The surface this nanobody covers is a patch of strands, helices and loops, where hydrophobic side chains lie among charged ones. It belongs to a VapC family toxin from a type II toxin-antitoxin system in Bacteroidota.

The target sequence: MSGNKLLVDTNILIYFLKGESTVVEFLKDKEIFISFITELELLVFPTNNISEETLIKSLIANCRIIQYNEEIKKLTIEIRRNTKVKLPDSIVAATSIFLSIPLVSADKGFSRLKLGNTLIMDLG

The starting nanobody: QVQLQESGGGLVQAGGSLRLSCAGSGRTFSLLQMAWFRQAPGKEREFVSSIFWDDGNTVYRDSVKGRFTIARDNAANAVYLQMNSLKPEDTAVYYCAAIDEETWERYWGQGTQVTVSS

Backbone model:
Amino acid sequence: MSGNKLLVDTNILIYFLKGESTVVEFLKDKEIFISFITELELLVFPTNNISEETLIKSLIANCRIIQYNEEIKKLTIEIRRNTKVKLPDSIVAATSIFLSIPLVSADKGFSRLKLGNTLIMDLG
Amino acid sequence: QVQLQESGGGLVQAGGSLRLSCAGSGRTFSLLQMAWFRQAPGKEREFVSSIFWDDGNTVYRDSVKGRFTIARDNAANAVYLQMNSLKPEDTAVYYCAAIDEETWERYWGQGTQVTVSS
Repeated sequence: MSGNKLLVDTNILIYFLKGESTVVEFLKDKEIFISFITELELLVFPTNNISEETLIKSLIANCRIIQYNEEIKKLTIEIRRNTKVKLPDSIVAATSIFLSIPLVSADKGFSRLKLGNTLIMDLG
Repeated sequence: QVQLQESGGGLVQAGGSLRLSCAGSGRTFSLLQMAWFRQAPGKEREFVSSIFWDDGNTVYRDSVKGRFTIARDNAANAVYLQMNSLKPEDTAVYYCAAIDEETWERYWGQGTQVTVSS
């Protein structure tokens, strides 16, 4: 039986890869969704070796990646017009709205958006 | 192609209740989620509630939490919205929607009118 469904941003997944215990435990047994923008940001993230690259690709393979669609586009435009949120973050927020699932982030800027349920993690 | 059919709308006095139904056809498609949206005259369409098809996880708009309940019937490919303690501000056309799990496309029903009189 699957539990909670979450959309996570890039920084949360980087903390996960680094083994941050709060993030690892919180994401345990969750179905993880990411925007295609998050996939791109992970794939261009600088790594020190092939082992880290392999971990990133494995992480991505365990996520459900939400592609561009017309509804996400319309939502992104609305967010960008009505807030100061930058375009990549607007796409992430729009994807959360489209799916009607919580967005998990460490960026308190997301809490100003009317996403219904944004989970801000305080990671120091 | 998903076909969605809403029913159960009507006129009700404030404080009353209505139960909306929506059935989808297309047993060969995979549902990610079904949801209810509403649109009042002169306003944009807004989210009301959703339910994920695989595990029954639900989400509600804050203003309806505690008054509305979404439920699913997997065998009928149907979703229901029980609306209690209705207020005049709930007056709107209510739309059923579904997201196809394979294409991520959202499909819309034709809508059913709910009118709450004071």

Residues are numbered sequentially along each chain, with no antibody numbering scheme. Every structure here is a computed prediction, and every outcome comes from scoring its interface, with nothing measured. Each candidate makes one replacement in the baseline, meaning the best design so far.

Can histidine stand in for arginine in CDR3, with R106→H? The binder's R106 lies against target E71, forms a salt bridge with it and hydrogen-bonds to the backbone of target F98. The replacement is predicted to weaken binding greatly, and the candidate cannot be placed reliably on the target. Histidine is shorter and mostly neutral, so it probably cannot sustain those interactions.

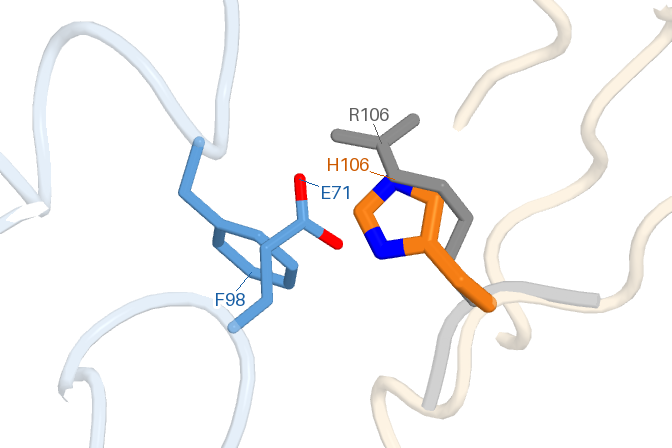
R106→H overlaid on the baseline pose, with the old side chain in gray, the new one in orange, and target E71 and F98 in blue. Throughout, dashed lines are the polar contacts of just the one model drawn; only those that persist from model to model count as bonds in the text.

What does S50→N do in CDR2? The serine only grazes target S100. This candidate is expected to be a much weaker binder, with no dependable pose. So faint a contact does not explain the loss, though there may be little room for an amide.

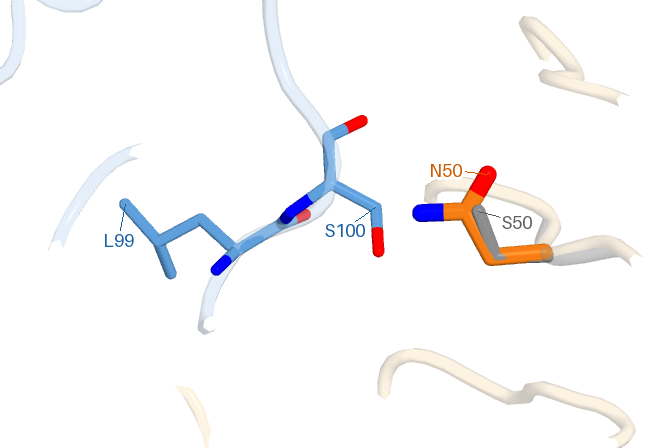
S50→N laid onto the baseline pose beside target L99 and S100.

How does a small hydrophobic residue fare with R106→V? Valine replaces the arginine that links to target E71 and F98. The change is predicted to destabilize the complex severely, leaving its arrangement uncertain. A likely reason is that valine's side chain has no charge, no hydrogen-bond donor and little reach.

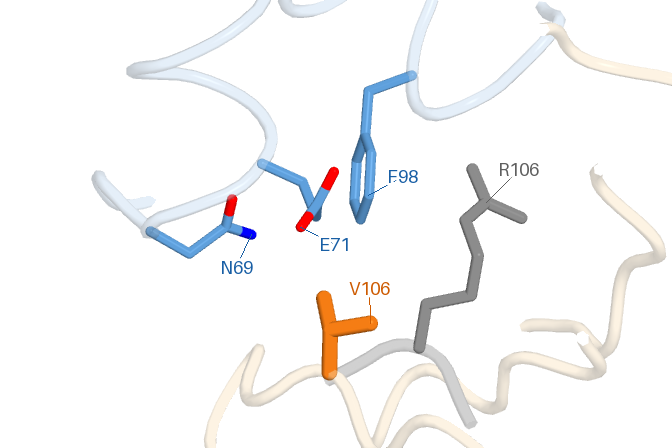
R106→V with target N69, E71 and F98.

What happens when D54→P puts proline in CDR2? The aspartate forms a salt bridge with target K5 but also sits near the negative charge of target E31. Binding is predicted to weaken sharply, and no trustworthy pose emerges. Losing the attraction to the lysine may be responsible, and proline could also distort the loop.

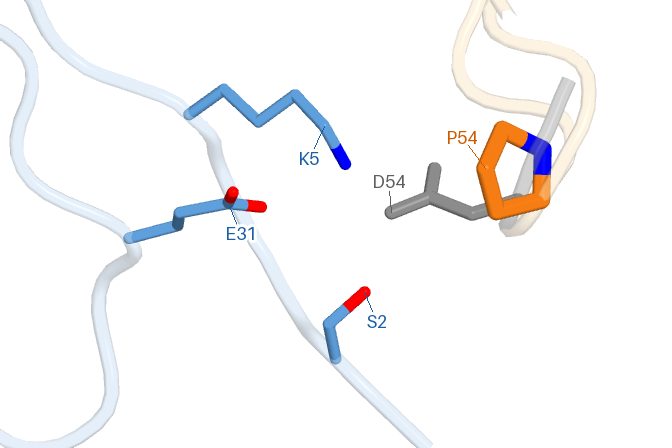
D54→P superimposed on the baseline pose near target S2, K5 and E31.

Does S50→V suit the spot where serine brushes target S100? Here the prediction is a far weaker binder whose position is unresolved. Asparagine and valine differ in polarity but are both bulkier than serine, which suggests that its small size or its hydroxyl matters.

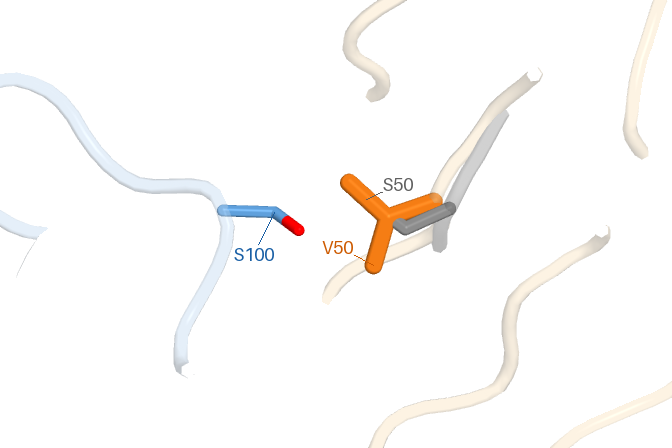
S50→V placed on the baseline pose next to target S100.

What if F52→S removes an aromatic ring from CDR2? The phenylalanine rests against target K5 and I101. This replacement is predicted to destabilize the complex greatly, and no new contacts can be assigned with confidence. Serine is probably too small and polar to cover the isoleucine and the lysine's hydrocarbon stem.

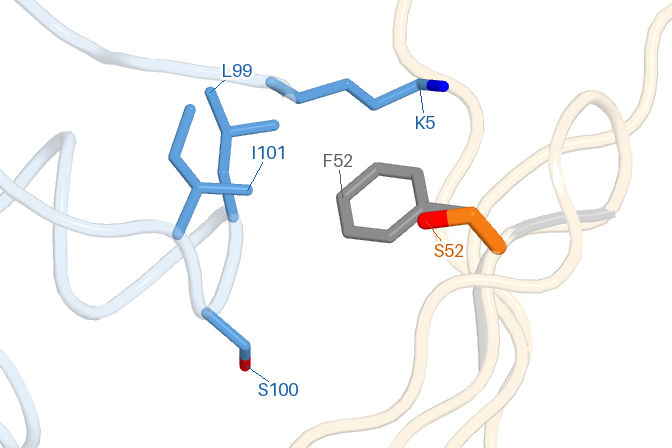
F52→S overlaid on the baseline pose with target K5, L99, S100 and I101.

Can another hydrophobic side chain serve there, as in F52→I? Isoleucine takes the place of the ring that touches target K5 and I101. The candidate is expected to be a much weaker binder and has no settled pose. Taken with serine, this suggests that the ring's size and flat shape matter beyond hydrophobicity alone.

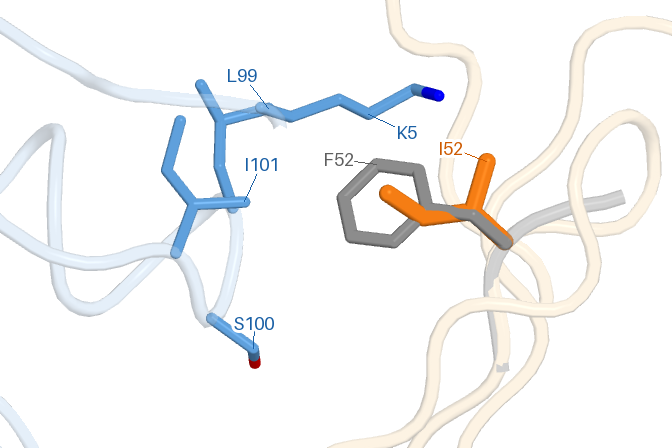
F52→I laid onto the baseline pose with target K5, L99, S100 and I101.

How does a neutral amide do with D54→Q? The aspartate is attracted to target K5 and repelled by target E31. Replacing it is predicted to weaken binding greatly, and the binder's placement becomes unclear. Glutamine lacks proline's backbone constraints, so the lost negative charge is the simplest explanation for both results.

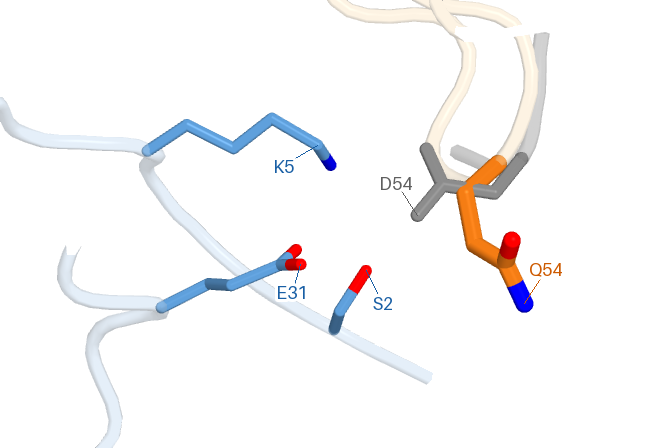
D54→Q set on the baseline pose near target S2, K5 and E31.

Would a large polar ring fit in CDR3, with R106→Y? The arginine pairs with target E71 and bonds to the target backbone at F98. The complex is predicted to be strongly destabilized, with no reliable geometry. Histidine, valine and tyrosine all lack arginine's long, positively charged side chain, which appears to be what this site needs.

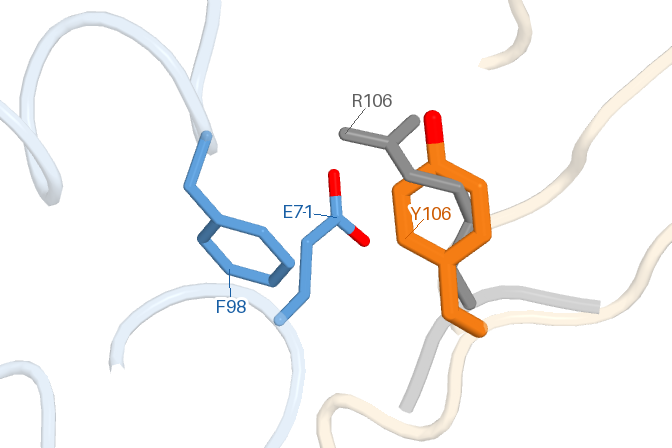
R106→Y superimposed on the baseline pose beside target E71 and F98.

What comes of adding an acid to CDR2 with N57→E? In the baseline, still the starting design, the asparagine makes only glancing contact with target K5. The replacement is predicted to strengthen binding and is carried forward. Glutamate lies along target G3, N4 and K5 and hydrogen-bonds to the backbone of N4 and K5. Its extra length probably brings its oxygens within reach of those backbone NH groups.

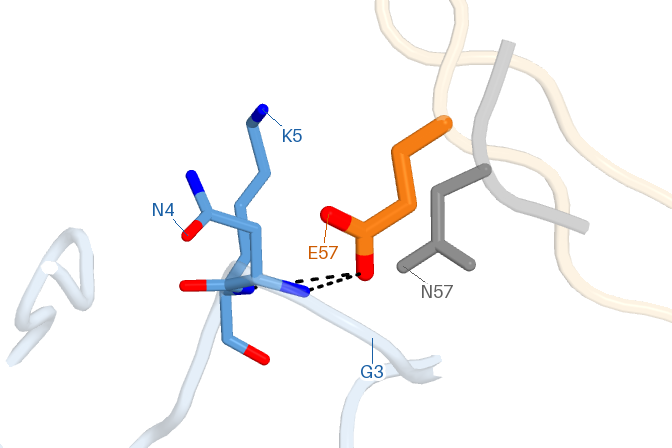
N57→E with target G3, N4 and K5.

Does the charge matter there, as tested by E57→Q? The glutamate contacts the target from G3 to K5. Predicted binding is essentially unchanged, and the baseline keeps E57. Glutamine makes the same backbone hydrogen bonds and still rests on target G3 and K5, so reach and hydrogen bonding seem to count for more than charge.

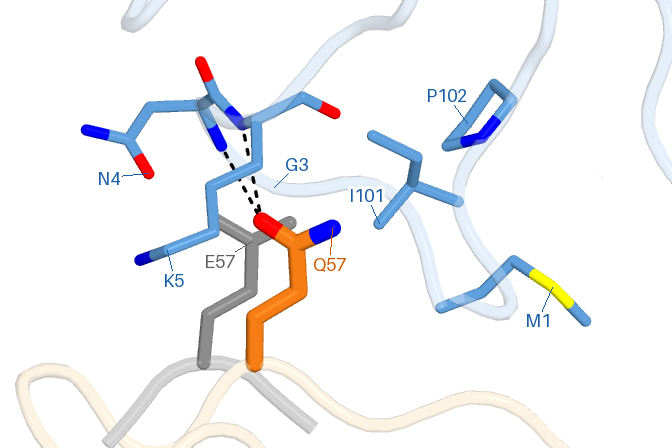
E57→Q with target M1, G3, N4, K5, I101 and P102.

What does moving a methyl branch in CDR1 do, with L32→I? The leucine sits against target F33. This candidate is expected to be a stronger binder and becomes the baseline. The isoleucine itself only skims target R64 and L99, but other contacts shift: binder F52 now meets target L99, while binder W104 gains target F33 and loses target Q67. The benefit may therefore come indirectly, from the way the surrounding side chains settle.

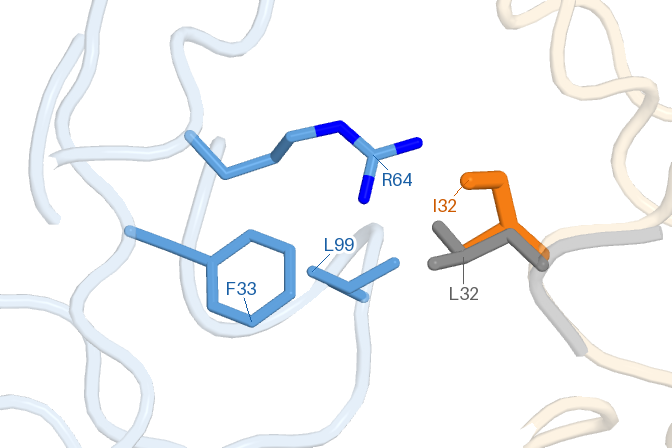
L32→I with target F33, R64 and L99.

How does CDR3 respond to a smaller ring, with W104→H? The tryptophan leans on target F33, R64 and I66, and its backbone hydrogen-bonds to target N69. The replacement is predicted to stabilize the complex, so it joins the baseline. Histidine keeps the contacts with target I66 and N69, touches target Q67 and hydrogen-bonds to that residue's backbone. Elsewhere, binder D54 gains a salt bridge with target R64, and binder F52 leaves target L99. The new polar interactions plausibly outweigh the lost packing.

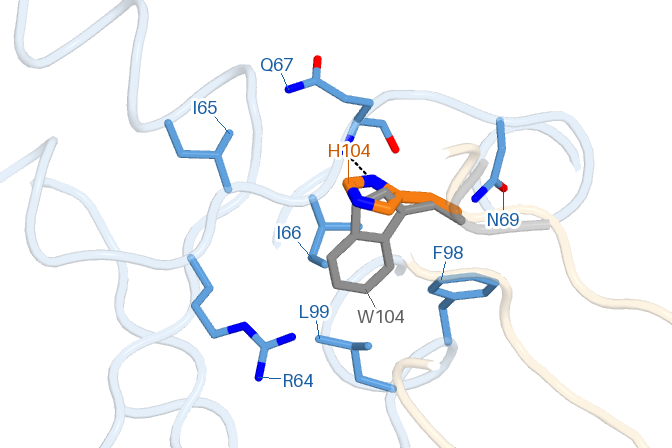
W104→H among target residues including R64, I66, Q67 and N69.

Does the length of a CDR3 acid matter, with E101→D? The binder's glutamate forms a salt bridge with target R64. The complex is predicted to be about as stable as before, and the baseline retains E101. Aspartate makes the same bridge, perhaps because the flexible arginine accommodates either length.

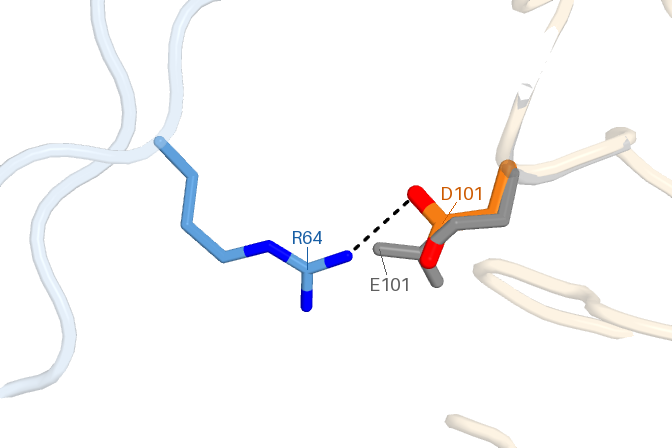
E101→D with target R64.

What about giving a CDR2 glycine an acidic side chain, with G56→D? The glycine has no persistent contact with the target. The candidate is expected to bind about equally well, and G56 stays. Aspartate finds no lasting partner either, which probably explains why the added charge makes little difference.

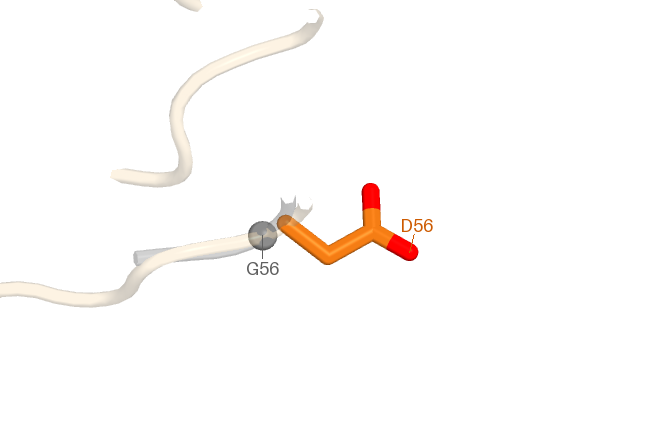
G56→D, with no target residue close enough to draw.

How does a positive charge sit in CDR1, with M34→R? The methionine does not consistently touch the target. This replacement is predicted to weaken binding and is left out. Arginine makes no steady contact either, so the interface does not explain the result. This position usually points into a nanobody's core, where a charge could disturb the support for the loops.

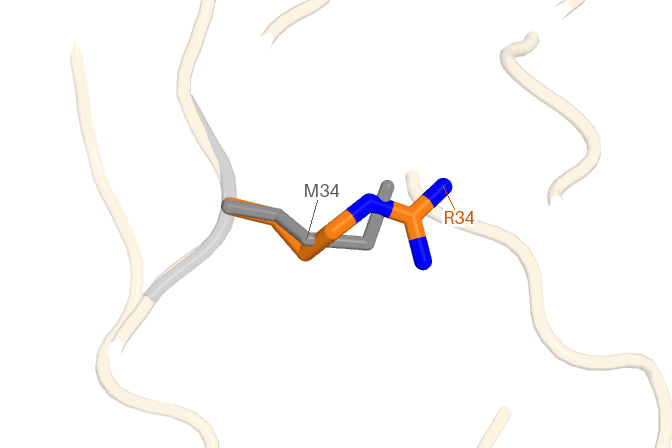
M34→R, with no target residue near enough to show.

The best design overall combines N57→E, L32→I and W104→H. It is expected to be a much stronger binder than the starting nanobody, although confidence in its predicted interface is only moderate.

Its sequence: QVQLQESGGGLVQAGGSLRLSCAGSGRTFSLIQMAWFRQAPGKEREFVSSIFWDDGETVYRDSVKGRFTIARDNAANAVYLQMNSLKPEDTAVYYCAAIDEETHERYWGQGTQVTVSS

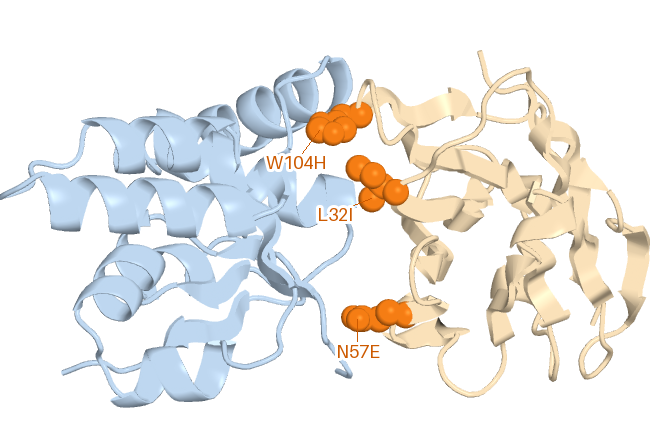
The whole final complex, with the target in pale blue, the binder in pale orange and the side chains that differ from the start as orange spheres.

Against this target, the predictions favor charges placed where they have partners. Binder D54 and D55 meet target K5, binder D54 and E101 meet target R64, and aspartate serves about as well at 101. Arginine is favored at binder position 106, where it reaches both target E71 and the backbone of target F98.

They also favor hydrogen bonds to the target's exposed backbone, from glutamate or glutamine at binder position 57 and histidine at 104. For packing, the preferences are phenylalanine at 52 and isoleucine at 32. Binder Q33, F47 and I99 contact target L99, S100 and F98 respectively, though no candidate tests them.

The changes to avoid, by these predictions, are removing the charge at binder position 54 or 106, giving up the ring at 52, enlarging the serine at 50 and putting arginine at 34.